# Mutations at the interface between a minibinder and a benzoate catabolism regulator

A tyrosine near the start of a target helix, contacted from two helices of the binder, is the most distinctive residue of this site. The target is the anaerobic benzoate catabolism transcriptional regulator from Bacillota, possibly a single domain of it, and the binder is a 90-residue minibinder. All structures and binding effects described here are predicted by computation, and none has been measured.

Target sequence: MLDLYTMGERIRQAREDMGYTRETFSEMANITPRFCYDIESGKKGVSIDTLKNICEALNLSADHLLDLKPLDTDAYDYTIFHVLMEQCPNSYRDGLYRVMSAYVQSVSEALKKEGS

Starting binder sequence: SIEEIEKNFNETLEEFQQMIKDAKEKKASAEELEEVLESILDGAEKSLKEFGKALKKNKSKEMYKLGINFVKNALKLYLELVKEIEKAKQ

The two are predicted to dock like this:
Amino acid sequence: MLDLYTMGERIRQAREDMGYTRETFSEMANITPRFCYDIESGKKGVSIDTLKNICEALNLSADHLLDLKPLDTDAYDYTIFHVLMEQCPNSYRDGLYRVMSAYVQSVSEALKKEGS
Amino acid sequence: SIEEIEKNFNETLEEFQQMIKDAKEKKASAEELEEVLESILDGAEKSLKEFGKALKKNKSKEMYKLGINFVKNALKLYLELVKEIEKAKQ
């Protein structure tokens, strides 16, 4: 599960470092100032579209905002791969699937031989 | 071992980073960048096959996390290269 307090704090810090008010940043990220406040205080998470807009507005990479606390691996993996898919042009998404499929196949093969 | 797989993953990612850096420095064409992209995909698949062999011997949460972390970092480098390819196509 994503740590909303840490993510919100990083968004707030980056906004302030760029010198943006919440009003200006909210316009850039296509959110309301009220929602911006909720995000920065850790009260609400963001959709992948909103995360993309935030990263673009603050000139940040998604990994910077998603940097870590100990999370359940399954929940963490789901979130980060959704972010990567949103950033990838359609014509290159097959390459993302190819790498992810290689991981899944390697895990499946390891388990099948044990379980059979 | 876990340490051995982690070292191999880190070395592979460093190779990918160097391939991208070299291609950018020589101002590679979109076609040349696509060849680098295919090489990165092939290298990632090879590394994940070796990971699968190690995973069969050690199914710890640490081993699964190493695999997931490798996939995340490889995909980030993949997307960096895709950005360069689209830039070169202009």

That tyrosine is target Tyr92. In the starting model, binder helix 2 runs from it past target Arg98 to Ala110, while helix 3 covers a hydrophobic surface that includes target Phe81, Leu84, Leu96 and Tyr103. Each design is made from, and compared with, the best design so far. All mutations are in the binder.

## Leu41 to Met and Tyr78 to Asp

This design is expected to be a weaker binder than the start. Met41 keeps the leucine's contacts with target Gly95 and Arg98. Asp78 loses the tyrosine's packing on target Tyr92, Gly95 and Leu96 and its hydrogen bond to the Tyr92 backbone, making it the likelier cause.

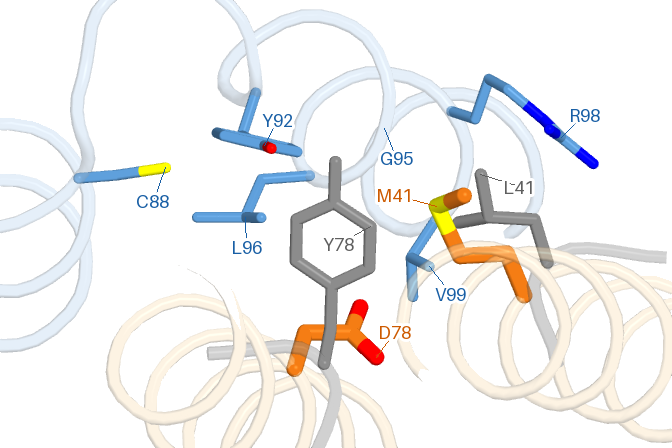
Leu41 to Met and Tyr78 to Asp, with old side chains gray, new ones orange, and target residues including Tyr92 and Arg98 blue. These views use one predicted model apiece and draw its polar contacts as dashes; some don't hold up in repeat predictions, and the text doesn't count them.

## Lys65 to Leu and Ile68 to Tyr

The ranking is essentially unchanged. Both new side chains reach target Tyr76, and Tyr68 also meets target Phe81 and hydrogen-bonds to the Asp77 backbone. Position 68 leaves target Tyr103, however, and binder Val71 leaves target Val99, so gains and losses may cancel.

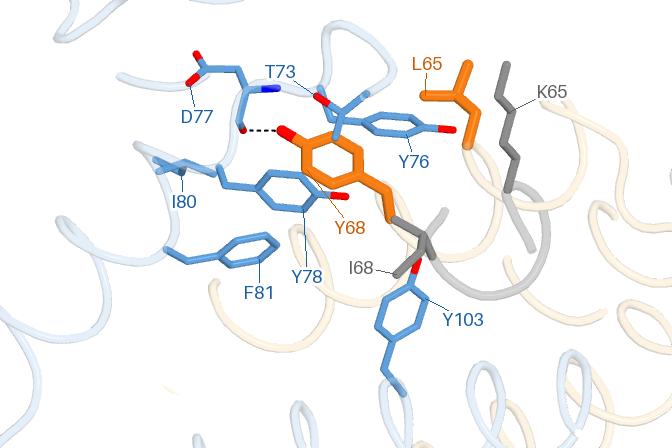
Lys65 to Leu and Ile68 to Tyr, with target Tyr76, Asp77, Phe81 and Tyr103.

## Leu37 to Asp and Tyr78 to Ser

With these mutations the design ranks far lower. Its placement on the target is too uncertain to describe new contacts. Both original residues lie against target Tyr92, and short polar replacements plausibly remove much of the cover around that ring.

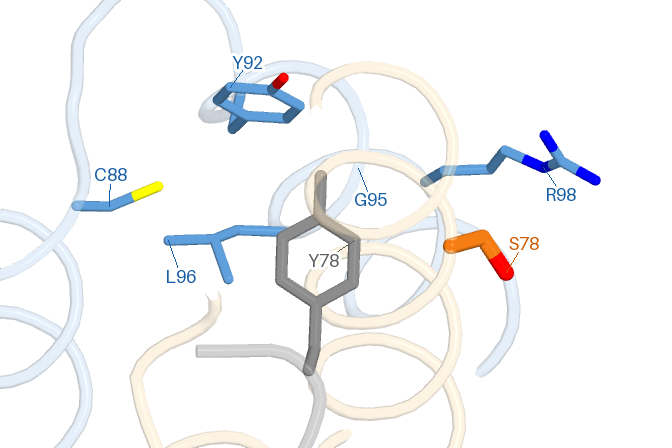
Tyr78 to Ser, superimposed on the earlier design's pose, with target Tyr92, Gly95 and Leu96.

## Lys59 to Arg and Glu86 to Val

Predicted binding stays about the same. In the binder loop, Arg59 remains against target Leu111 and adds a hydrogen bond to the backbone of target Ala110. Val86 only grazes target Pro89, where the glutamate rests. Both changes lie at the margins of the interface.

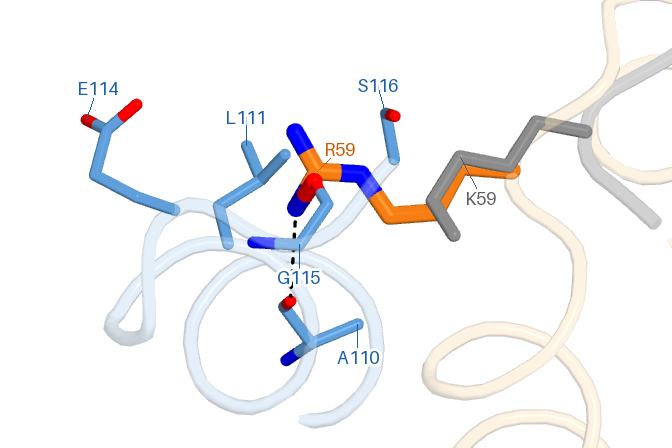
Lys59 to Arg, with target Ala110, Leu111 and Glu114.

## Leu55 to Glu and Val82 to Leu

A much weaker binder is expected from this pair, and no reliable pose emerges. Leu55 normally sits on target Val107 and Ala110, a nonpolar patch poorly suited to a carboxylate. The larger Leu82 could also crowd target Pro89 and Tyr92.

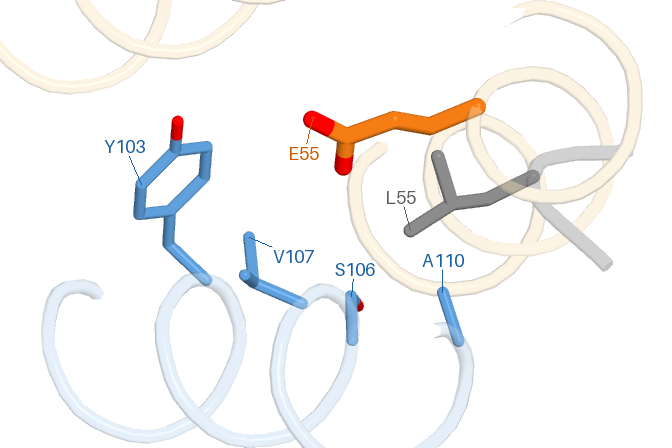
Leu55 to Glu, with target Ser106, Val107 and Ala110.

## Phe51 to Ile and Tyr64 to Leu

This design ranks level with the start. Ile51 still meets target Tyr103, while Leu64 keeps target Val107 and hydrogen-bonds to Tyr103 through its own backbone. Aliphatic side chains appear able to stand in for both rings.

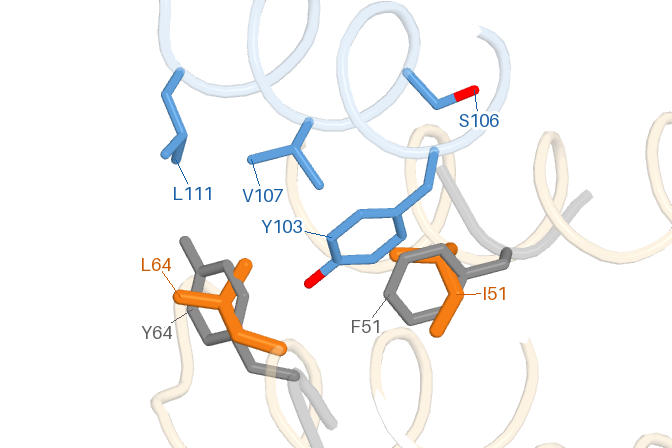
Phe51 to Ile and Tyr64 to Leu, with target Tyr103 and Val107.

## Glu45 to Asp and Gly67 to Ile

The pair ranks lower. Asp45 keeps the negative charge but, one methylene shorter, loses the salt bridge and packing with target Arg98. Ile67 gains contact with target Tyr103 as binder Phe51 loses it, so the added bulk may simply displace a neighbor.

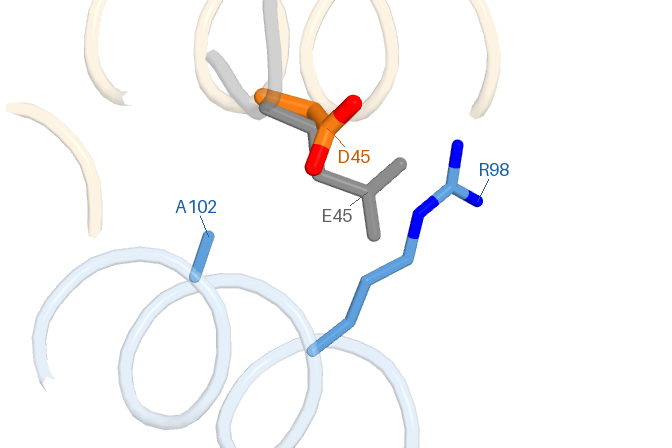
Glu45 to Asp, with target Arg98 and Ala102.

## Asp42 to Ala and Ile68 to Lys

Little changes in the ranking. Ala42 gives up a salt bridge to target Arg98, and Lys68 loses the isoleucine's packing on target Asp77 and Tyr103. The contacts do not readily explain this tolerance, although binder Glu38 and Glu45 remain paired with the arginine.

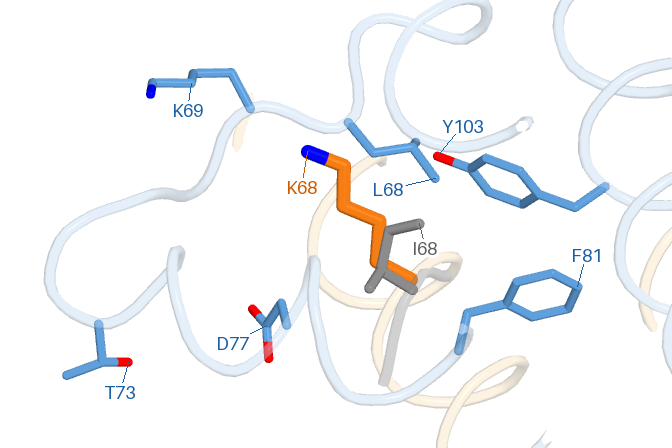
Ile68 to Lys, with target Leu68, Asp77, Phe81 and Tyr103.

## Glu45 to Asn and Leu55 to Tyr

The result is expected to be a weaker binder. Neutral Asn45 cannot form the salt bridge with target Arg98, whereas Tyr55 preserves contact with target Val107 and Ala110. Shortening Glu45 again accompanies a decline, which suggests that its reach matters, though neither design isolates it.

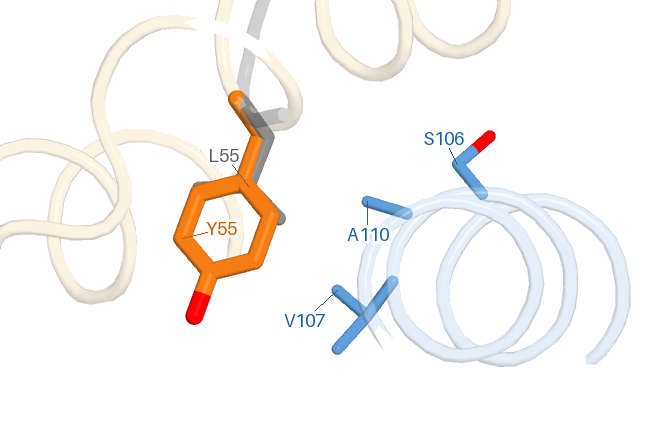
Leu55 to Tyr, with target Ser106, Val107 and Ala110.

## Leu41 to Gln and Leu48 to Phe

This combination ranks lower than the start. Gln41 gains a hydrogen bond to target Arg98 but no longer covers Gly95. Phe48 stays on target Ala102 and Tyr103, yet its backbone hydrogen bond to target Ser106 disappears. Either added polarity at 41 or added bulk at 48 could be responsible.

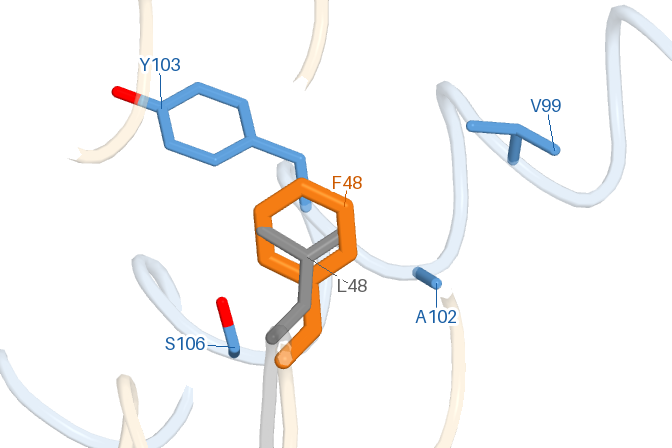
Leu48 to Phe, with target Ala102, Tyr103 and Ser106.

## Tyr64 to Leu and Ile68 to Leu

The design ranks higher and becomes the best design so far, so both leucines are carried forward. Leu64 again touches target Val107 and makes a backbone hydrogen bond to Tyr103. Leu68 trades target Asp77 for Phe81 while keeping Tyr103, a more hydrophobic setting for an aliphatic side chain. Since Tyr64 to Leu brings no gain alongside Phe51 to Ile, position 68 may be the larger contributor, but it is not tested alone.

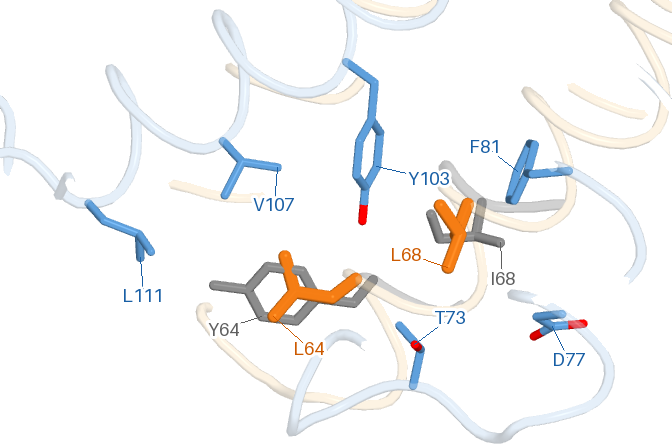
Tyr64 to Leu and Ile68 to Leu, with target Asp77, Phe81, Tyr103 and Val107.

## Tyr78 to Val and Val82 to Tyr

Swapping these residues is expected to give a much weaker binder. Val78 retains only target Leu96, losing Gly95 and both the packing and the hydrogen bond with Tyr92. Tyr82 meets the same partners as the valine, and binder Glu34 loses its hydrogen bond to target Tyr92. A ring one helical turn away apparently cannot substitute.

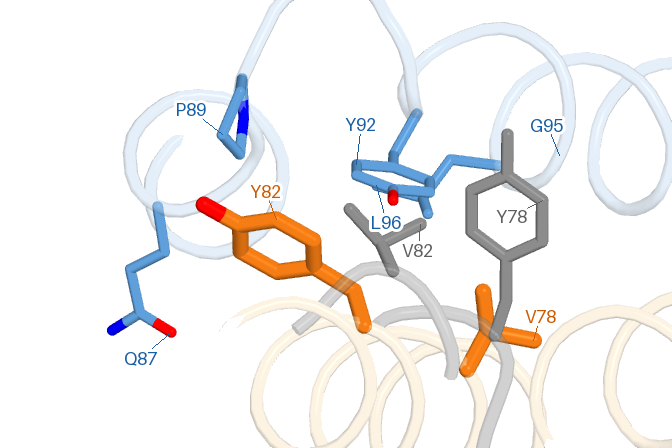
Tyr78 to Val and Val82 to Tyr, with target Pro89, Tyr92 and Leu96.

## Glu38 to Asp and Leu79 to Ser

This design ranks about even with the best design so far. Asp38 drops the salt bridge to target Arg98, and Ser79 gives up nearly all of the leucine's contact with target Leu84, Cys88 and Leu96. The contacts do not show why these losses are tolerated.

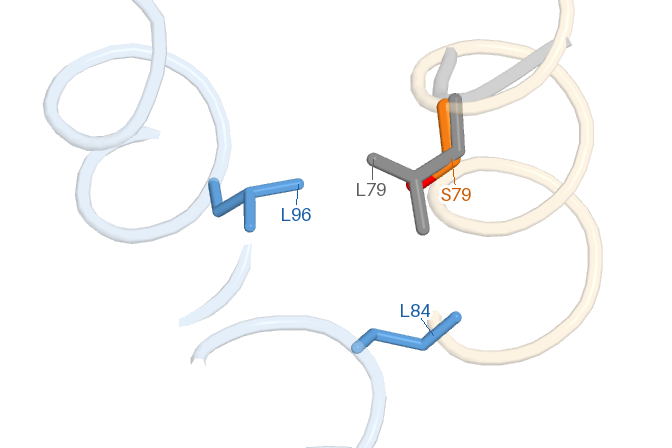
Leu79 to Ser, with the old binder superimposed on the new pose beside target Leu84 and Leu96.

## Leu75 to Lys and Tyr78 to Leu

Together these mutations rank far lower, and the binder cannot be placed with confidence. Leu75 normally sits among target Phe81, Leu84, Leu96, Val99 and Met100, where burying a lysine's charge would probably be costly. Leu78 also lacks the hydroxyl that bonds to the backbone of target Tyr92.

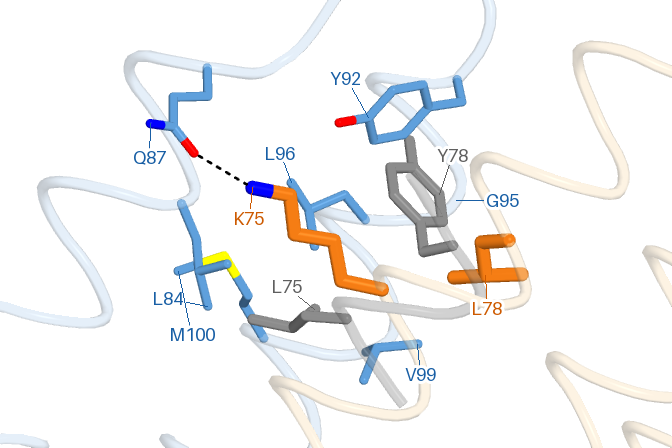
Leu75 to Lys and Tyr78 to Leu, with target Leu84, Tyr92, Leu96 and Met100.

## Glu34 to His and Leu79 to Phe

A weaker binder is predicted. His34 loses the hydrogen bond to target Tyr92, although binder Glu86 forms one instead. Phe79 keeps target Leu84 and Cys88 but leaves Leu96. Because serine is tolerated at 79, the ring's bulk or the loss of Glu34 seems a likelier cause than lost packing.

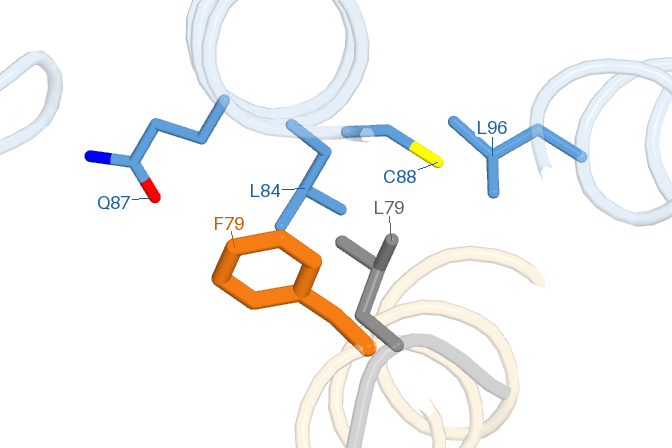
Leu79 to Phe, with target Leu84, Cys88 and Leu96.

## Lys61 to Arg and Lys76 to Ile

This design is expected to be a stronger binder, and both mutations are kept. Arg61 forms a salt bridge with target Asp74 in place of Asp72, and Ile76 settles on target Leu84, which the lysine only brushes. Binder Leu68 and Asn69 also gain contacts with target Tyr78 and Tyr76, respectively. Wider hydrophobic coverage and the new charge pairing may both help.

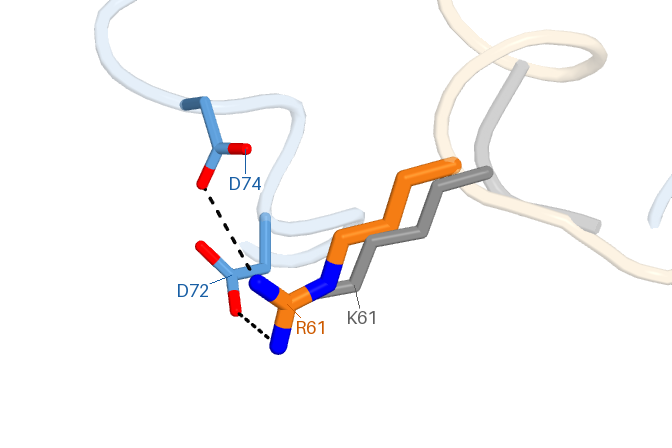
Lys61 to Arg, with target Asp72 and Asp74.

## Asp42 to Glu and Leu75 to Trp

The pair ranks higher and is carried forward. Trp75 keeps all the leucine's partners, reaches target Met85 and hydrogen-bonds to the backbone of target Leu96. Glu42 loses the salt bridge to target Arg98, and binder Asn69 leaves target Tyr76. The gain plausibly comes from the indole filling the hydrophobic pocket while satisfying its NH group, though the mutations are not separated.

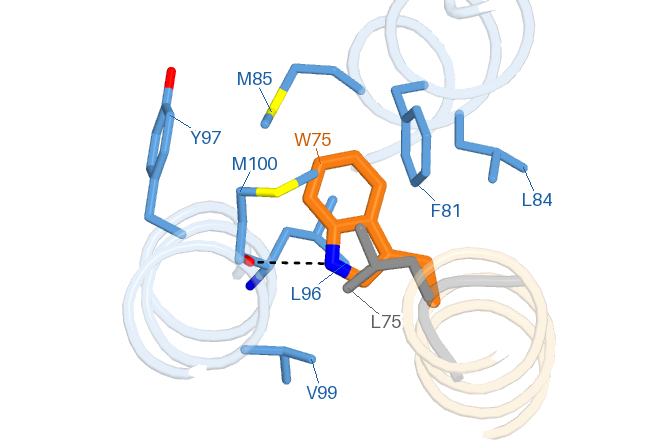
Leu75 to Trp, with target Phe81, Met85, Leu96 and Met100.

## Leu68 to Gln and Lys72 to Glu

This design ranks lower than the best design so far. Gln68 hydrogen-bonds to target Tyr103 but loses target Tyr76, Tyr78 and Phe81. Glu72 keeps target Ile80 and likewise loses Phe81. The new hydrogen bond seems a poor exchange for packing against these aromatic rings.

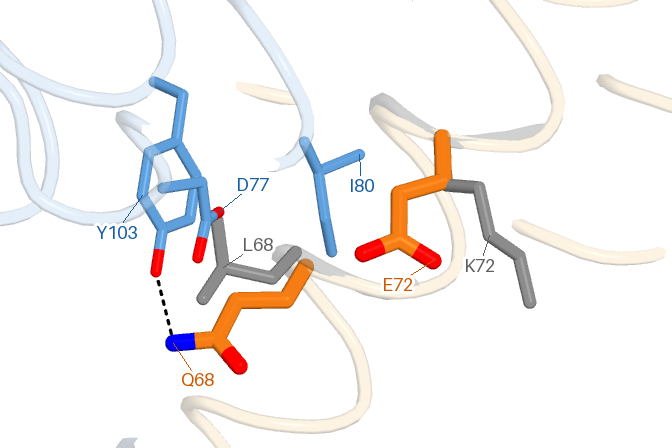
Leu68 to Gln and Lys72 to Glu, with the old binder superimposed on the new pose beside target Asp77, Ile80 and Tyr103.

## The final design and what the target favors

The best design overall combines Asp42 to Glu, Lys61 to Arg, Tyr64 to Leu, Ile68 to Leu, Leu75 to Trp and Lys76 to Ile. It ranks far higher than the start, and its interface is predicted with confidence. In this model, binder Arg61 pairs with target Asp72.

Final binder sequence: SIEEIEKNFNETLEEFQQMIKDAKEKKASAEELEEVLESILEGAEKSLKEFGKALKKNKSREMLKLGLNFVKNAWILYLELVKEIEKAKQ

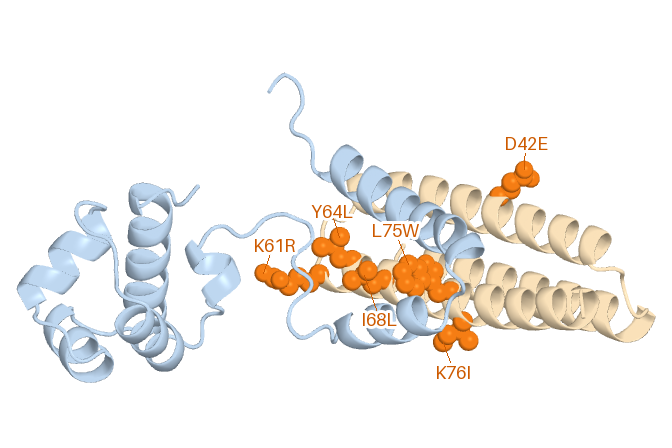
The final complex, with the target pale blue, the binder pale orange and side chains that differ from the start as orange spheres.

The predictions favor a binder anchored by the hydrophobic face of helix 3, although paired mutations make each position's role an inference. That face has tryptophan at 75 in the pocket around target Leu96, tyrosine at 78 against target Tyr92, leucine at 68 between target Phe81 and Tyr103, and isoleucine at 76 on target Leu84. Leucine suits position 64, and arginine at 61 complements the target's acidic loop. On helix 2, the predictions favor keeping leucines at 41, 48 and 55, glutamate at 34 for target Tyr92, and glutamate at 45 for target Arg98. The salt bridges from binder positions 38 and 42 appear dispensable.

The changes to avoid are replacing binder Tyr78, shortening Glu45, and placing charges at the nonpolar positions 37, 55 and 75, since every design with one of these changes is expected to be a weaker binder.